Binding an exposed strand of an H-type lectin domain with a nanobody

An exposed protein strand poses a mixed chemical problem: its backbone offers hydrogen bonds that demand close alignment, while its side chains present both oily and charged surfaces. The target here was an H-type lectin domain-containing protein from Fusobacterium mortiferum, possibly a single domain of it, and the binder was a nanobody. All structures and binding outcomes described here were computed, and none was measured in an experiment.

Target sequence: LGIEIKIGRLENITNAKTGKLIFSSPFIKKNIVVLTSQSLRTEKASNIDNILQVTNVTSTYFTYYSQDVGGVSGTMSFDWIAIGI

Starting nanobody: QVQLQESGGGLVQAGGSLRLSCAASGRTSRLSLVGWFRQAPGKEREFVAAVLLRSGSPYYADSVKGRFTISRDNAKNTVFLQMNSLKPEDTAVYYCAGGSSPVITVNTDQYPYWGKGTQVTVSS

Predicted starting complex, target first:
Amino acid sequence: LGIEIKIGRLENITNAKTGKLIFSSPFIKKNIVVLTSQSLRTEKASNIDNILQVTNVTSTYFTYYSQDVGGVSGTMSFDWIAIGI
Amino acid sequence: QVQLQESGGGLVQAGGSLRLSCAASGRTSRLSLVGWFRQAPGKEREFVAAVLLRSGSPYYADSVKGRFTISRDNAKNTVFLQMNSLKPEDTAVYYCAGGSSPVITVNTDQYPYWGKGTQVTVSS
């Protein structure tokens, strides 16, 4: 009946490449949503034209893909929250 | 800085076993995650297995599940990869890699520290 929540952060991920993150423990709930927020961890804004897609979610992991739509090569970082309902 | 050194590679017949070691030195308090990757000629480096140093929790690529076991000895700053039931397809240079992520990831971008690699050759 409760809600399962897991949180974390990935830093400096490679653009244009699928990544996979393994949850610290599997979700028991079947309906899992992963939300992300690009996080600069700085007061100076930069690289605001990256798009991050959560591409698949299972009880044990999620996958993601980052694309730099401005054409500038680089990395990005994001916070994530996974919610099992 | 962290230095990683692999050992234990070699030539083995199919069906055999080999144990790789990864010794960590330097600022090892920065390591939370150690993984093994491998690269066969003409292929991309691929994830094999990783372990969280604090909990000992492991994760394995599907191609090695049930055959390989990753473990750690934190007192010796060493991670091991026990490779059983080896197949010719396991032939590769095996790299030890380390990072500070508190969760296991399969992507090389999360592992800033790398060893020089050790060759594993499995003959049929």

Numbering is sequential along each chain and follows no antibody scheme. In the starting model, the binder's third hypervariable loop, CDR3, lay along the strand, with Ile104 and Val106 hydrogen-bonded backbone to backbone with target Ile22 and Lys20, respectively. Binder Val103 and Thr105 rested against target Leu21, and Tyr59 of CDR2 met target Ile22. Each mutant was compared with the parent sequence, meaning the best design at that point, and all replacements were in the binder.

The combination of p.Tyr59His, p.Ile104Val and p.Gln110Ser ranked far worse. In the parent sequence, Tyr59 and Ile104 covered target Ile22, while Gln110 touched target Leu10 and bonded to the backbone of Glu11. The mutant could not be placed reliably. Shortening all three side chains may have removed too much contact surface.

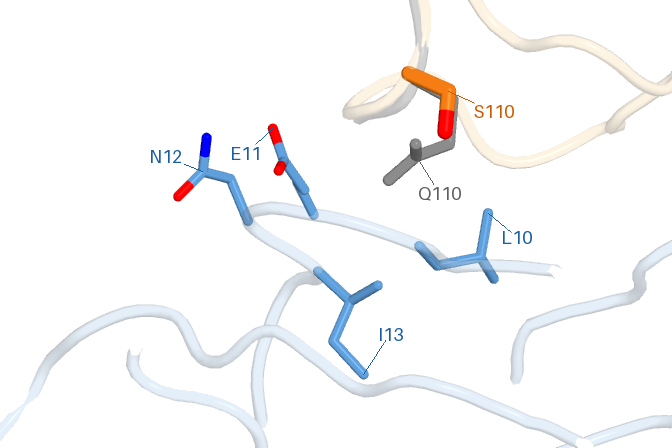
The p.Gln110Ser replacement, overlaid on the parent pose near target Leu10, Glu11, Asn12 and Ile13, with the old side chain gray, the new one orange and target residues blue. The close-ups each come from a single predicted structure, whose polar contacts are dashed; the text counts only contacts that most of the models share.

With p.Val34Met, predicted binding was essentially unchanged. Neither side chain at this CDR1 position made lasting contact with the target, and valine was kept.

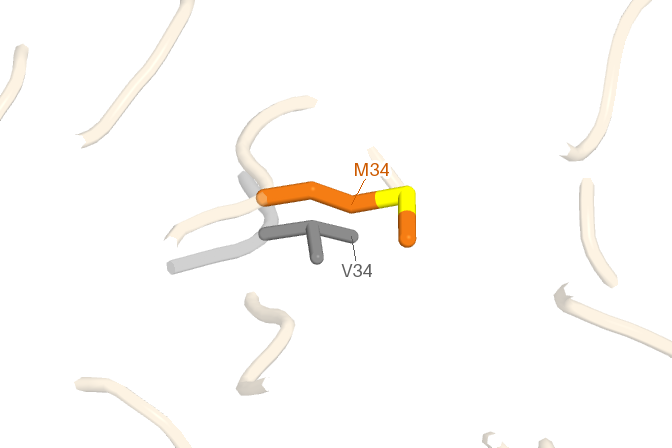
The p.Val34Met replacement, with no target residue near enough to draw.

A mutant carrying p.Val103Phe, p.Ile104Tyr and p.Gln110Leu was predicted to bind far worse. The original residues had met target Leu21, Ile22 and Leu10, respectively, but no dependable binding mode remained. Adjacent aromatic rings may have crowded the strand pairing, although their effects could not be separated from the loss of glutamine.

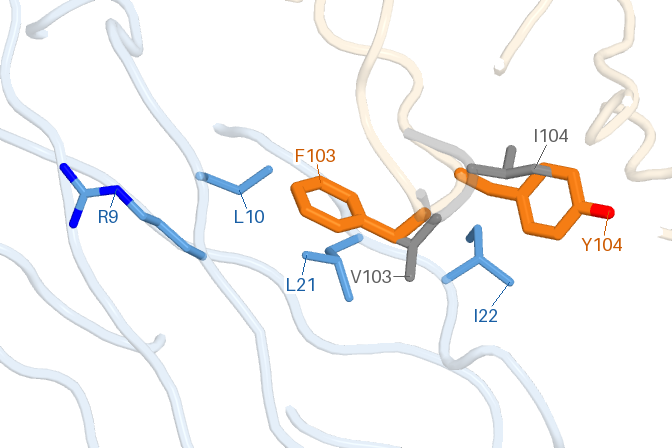
The p.Ile104Tyr and p.Val103Phe replacements, overlaid on the parent pose with target Arg9, Leu10, Leu21 and Ile22.

The CDR3 replacement p.Thr105Val was computed to be strongly favorable and was carried forward. Both residues lay against target Leu21. Valine has nearly the shape of threonine, with a methyl in place of the hydroxyl, so the likely benefit was that a polar group no longer had to shed water beside a hydrophobic surface.

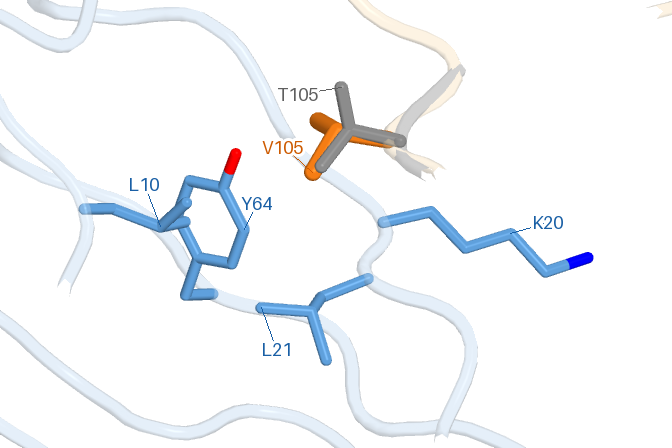
The p.Thr105Val replacement among target Leu10, Lys20, Leu21 and Tyr64.

Together, p.Tyr59Pro, p.Ile104Asp and p.Val105Leu made the modelled interface deteriorate sharply. In the new parent sequence, Tyr59 hydrogen-bonded to target Lys20, and the three residues covered target Leu21 and Ile22. The mutant had no trustworthy pose. A charge beside Ile22, a backbone-constraining proline and extra bulk against Leu21 were all plausible causes.

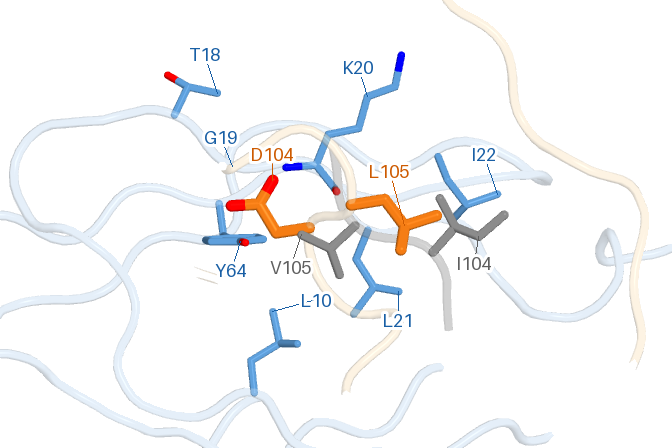
The p.Ile104Asp and p.Val105Leu replacements, overlaid on the parent pose near target Leu10, Lys20, Leu21 and Ile22.

The mutant combining p.Ser100Lys, p.Pro102Asp and p.Thr108Asp ranked better and became the parent sequence. None of these CDR3 positions had engaged the target steadily before. Afterward Lys100 still did not, while Asp102 only grazed target Ser24 and Asp108 brushed target Lys17. Such faint contacts did not explain the gain, and no single replacement could be credited.

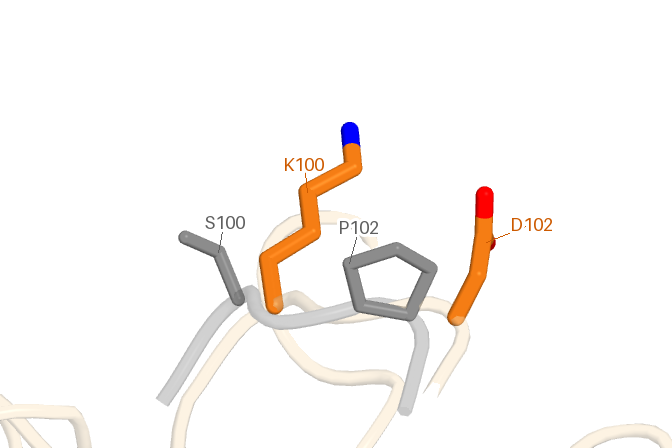
The p.Pro102Asp and p.Ser100Lys replacements, with no target residue within drawing distance.

Introducing p.Val106Thr left the ranking about level, and it was not retained. Threonine preserved both the backbone bond and the packing with target Lys20, although binder Asn107 lost its contact with target Gly19 and its bond to the Lys20 backbone. A hydroxyl seemed more acceptable here than at position 105, perhaps because the neighboring lysine left it access to water.

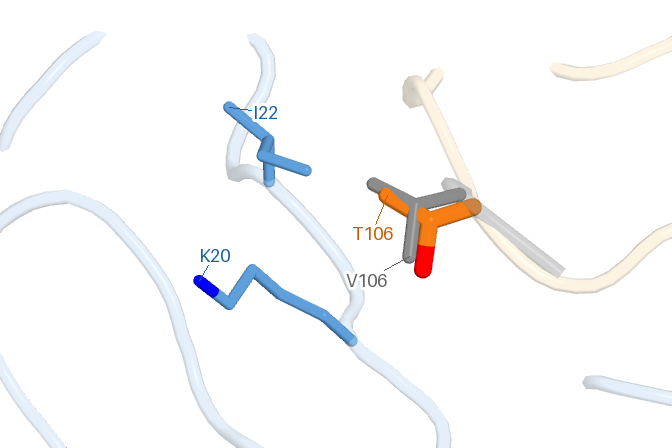
The p.Val106Thr replacement beside target Lys20 and Ile22.

The set p.Ser57Arg, p.Tyr59Arg and p.Asp102Tyr was computed to be highly unfavorable. Ser57 and Asp102 had only skimmed target Ser24, whereas Tyr59 had engaged target Lys20 and Ile22. With no reliable placement for the mutant, repulsion between the added positive charge and Lys20 remained a conjecture.

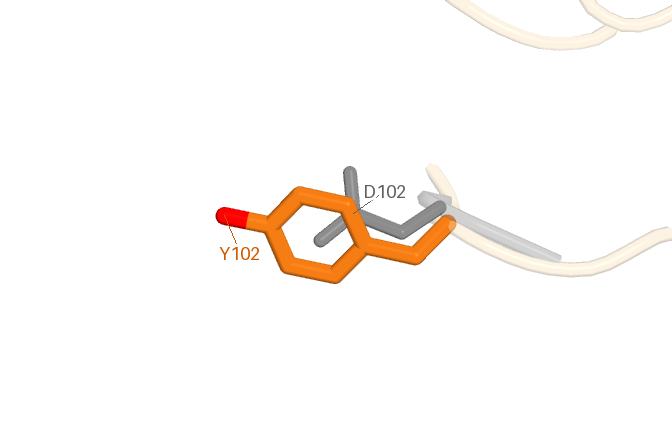
The p.Asp102Tyr replacement, overlaid on the parent pose, with no target residue close enough to show.

On its own, p.Tyr59Phe made no appreciable difference to predicted binding. The ring stayed against target Ile22, while the hydrogen bond to target Lys20 disappeared with the hydroxyl. That bond therefore appeared to contribute little, as is common where water competes for the same partners. Tyrosine remained in the parent sequence.

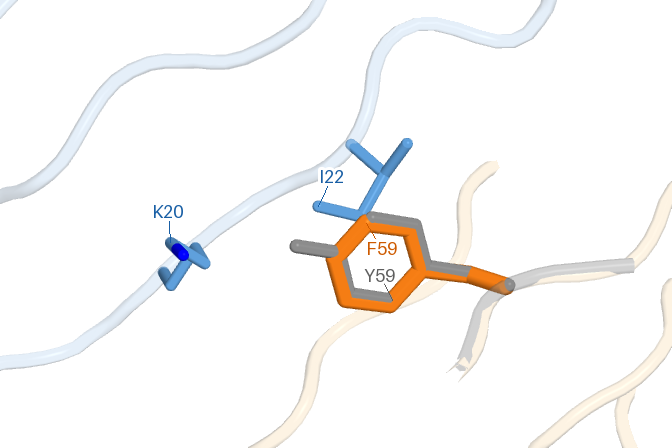
The p.Tyr59Phe replacement with target Lys20 and Ile22.

Combining p.Ile104Gly, p.Val105Thr and p.Val106Arg gave a mutant that ranked far worse. This stretch had paired with the target strand and covered Leu10, Lys20, Leu21 and Ile22, and its replacement left the pose uncertain. Glycine removed a side chain and added flexibility, and threonine reversed an earlier gain, but the share due to each change, including arginine, was unresolved.

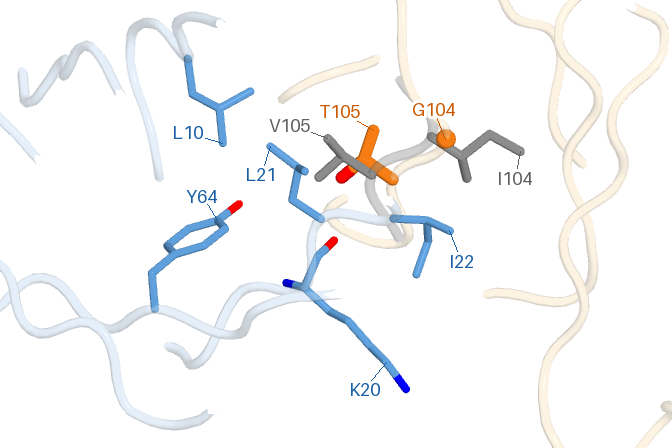
The p.Ile104Gly and p.Val105Thr replacements, overlaid on the parent pose near target Leu10, Lys20, Leu21, Ile22 and Tyr64.

The mutant with p.Ser57Arg, p.Val103Leu and p.Val105Thr was predicted to bind worse. Where serine had hardly reached the target, Arg57 leaned on Ser24 and bonded to the backbone of Phe23 and Ser24. Leu103 kept target Leu21 and added Ser24 and Trp80. Thr105, however, exchanged valine's packing against target Leu10 and Leu21 for a bond to the Lys20 backbone. The new contacts apparently did not compensate for that loss, though they may have carried costs of their own.

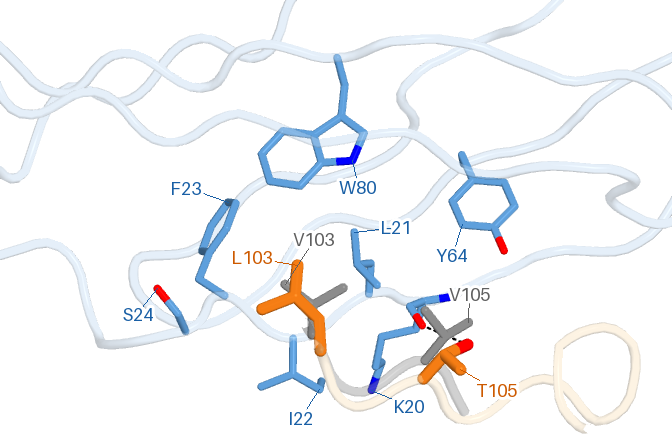
The p.Val103Leu and p.Val105Thr replacements near target Lys20, Leu21, Ser24 and Trp80.

After p.Ile104Gln, the modelled interface deteriorated greatly. Glutamine retained the backbone bond and the contact with target Ile22, and binder Val103 and Gln110 even gained contacts with target Ser24 and Leu10, respectively. This pointed to side-chain chemistry: a flexible, polar amide was probably a poor substitute for a branched hydrocarbon that favors strand geometry and matches Ile22.

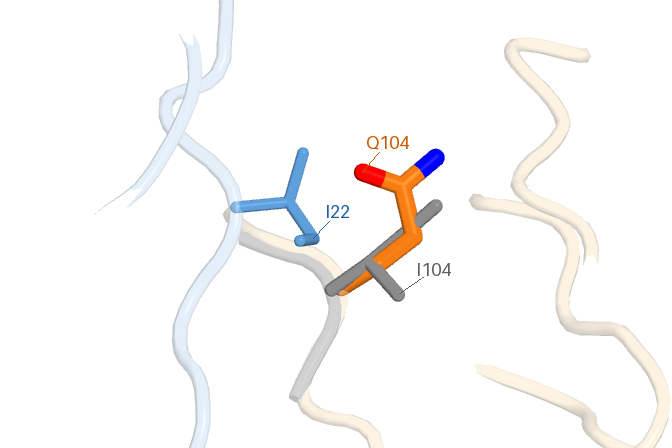
The p.Ile104Gln replacement against target Ile22.

With p.Ser101Leu, the modelled interface improved, and the mutant became the parent sequence. Serine had made no persistent contact, whereas leucine reached target Leu10, plausibly extending the hydrophobic patch already engaged by binder Val105. Elsewhere, binder Leu52 gained contact with target Ser24, and Val103 with target Trp80.

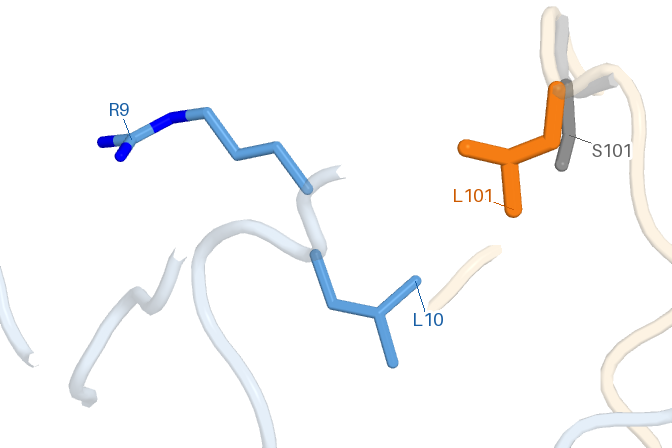
The p.Ser101Leu replacement near target Arg9 and Leu10.

The replacements p.Tyr59Asp, p.Ile104Phe and p.Asn107Ser together ranked far worse. Phe104 kept the backbone bond and packing with target Ile22, but Asp59 scarcely reached that residue and lost the bond to Lys20. Asn107 had bonded to the backbone of target Thr18 and Lys20, whereas the shorter serine merely brushed Gly19 and Tyr64. Binder Val105 also lost target Leu10. These losses seemingly outweighed new packing by binder Asp109 and Gln110.

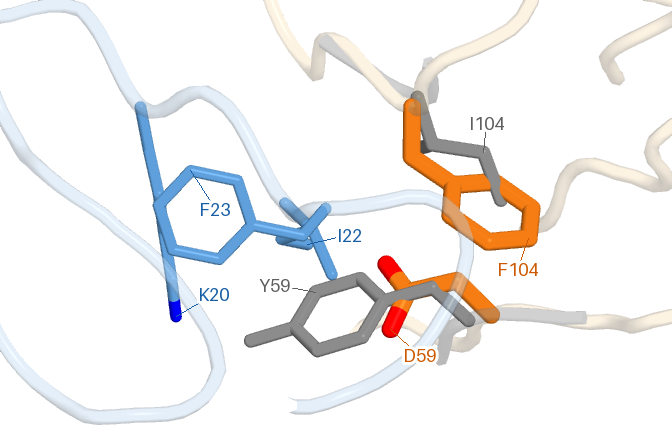
The p.Ile104Phe and p.Tyr59Asp replacements with target Lys20, Ile22 and Phe23.

Taken alone, p.Val103Leu was computed to be unfavorable. Leucine retained target Leu21 and Trp80 and added Ser24, and binder Asp109 gained target Ile13. However, binder Leu52 lost target Ser24, Leu101 lost target Leu10, and Tyr59 lost its bond to target Lys20. The longer side chain appeared to make room for itself at its neighbors' expense, and valine stayed.

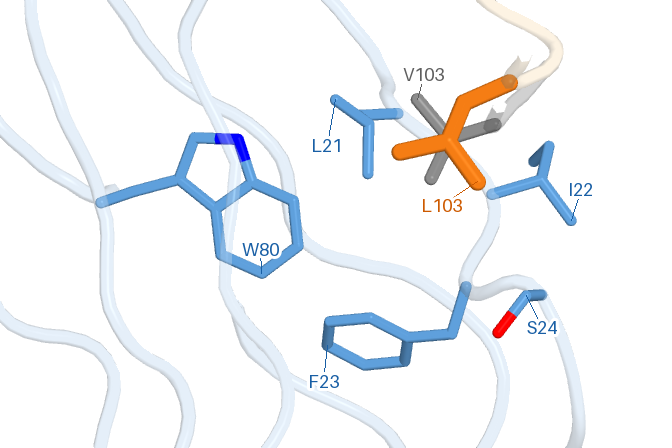
The p.Val103Leu replacement among target Leu21, Ile22, Phe23, Ser24 and Trp80.

The p.Val106Ile mutant ranked about the same as the parent sequence and was not adopted. Isoleucine made the same backbone bond and packing with target Lys20, suggesting that the extra carbon was accommodated but found nothing useful to cover.

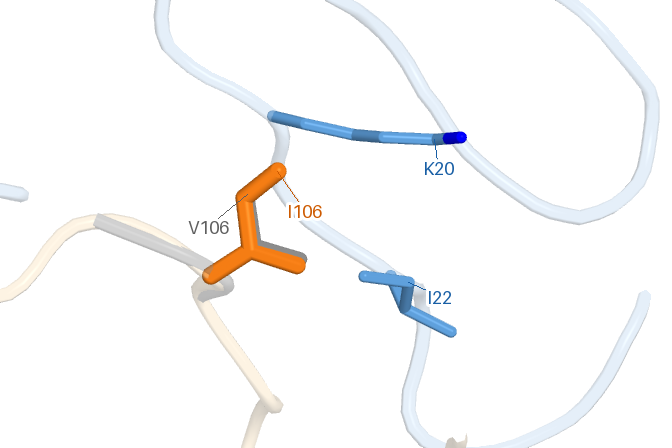
The p.Val106Ile replacement next to target Lys20 and Ile22.

The best design overall carried p.Ser100Lys, p.Ser101Leu, p.Pro102Asp, p.Thr105Val and p.Thr108Asp. It ranked far better than the starting nanobody, and its interface was predicted with confidence.

Final nanobody: QVQLQESGGGLVQAGGSLRLSCAASGRTSRLSLVGWFRQAPGKEREFVAAVLLRSGSPYYADSVKGRFTISRDNAKNTVFLQMNSLKPEDTAVYYCAGGKLDVIVVNDDQYPYWGKGTQVTVSS

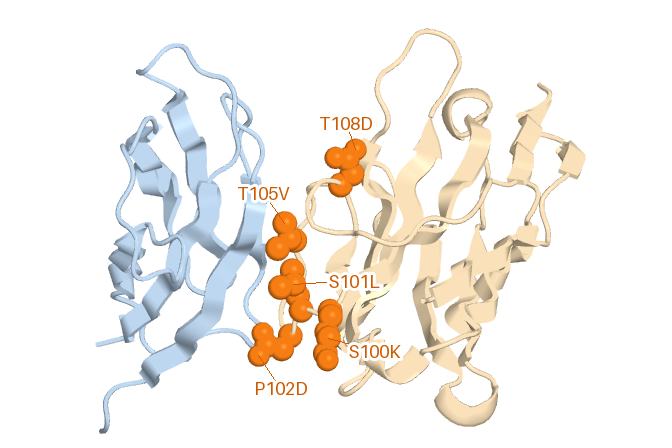
The whole final complex, with the target pale blue, the binder pale orange and side chains that differ from the start shown as orange spheres.

The predictions favored a CDR3 that paired its backbone with target Lys20 and Ile22 and covered the surrounding hydrophobic surface with aliphatic side chains of suitable size. Single replacements supported Val105 over threonine against target Leu10 and Leu21, Ile104 over glutamine against Ile22, Leu101 over serine against Leu10, and Val103 over leucine against Leu21 and Trp80. Binder position 106 accepted valine, threonine or isoleucine, all beta-branched, and position 59 accepted tyrosine or phenylalanine. Binder Asn107, Asp109 and Gln110 supplied hydrogen bonds to the target backbone, though none was tested alone, and Lys100, Asp102 and Asp108 were favored only as a group.

The predictions argued against polar side chains at binder positions 104 and 105 and extra bulk at 103. Every mutant that replaced Ile104, or put something other than phenylalanine in place of Tyr59, ranked far worse, although most carried other changes too. Added contacts were a poor guide to predicted binding when they came at the cost of this hydrophobic fit.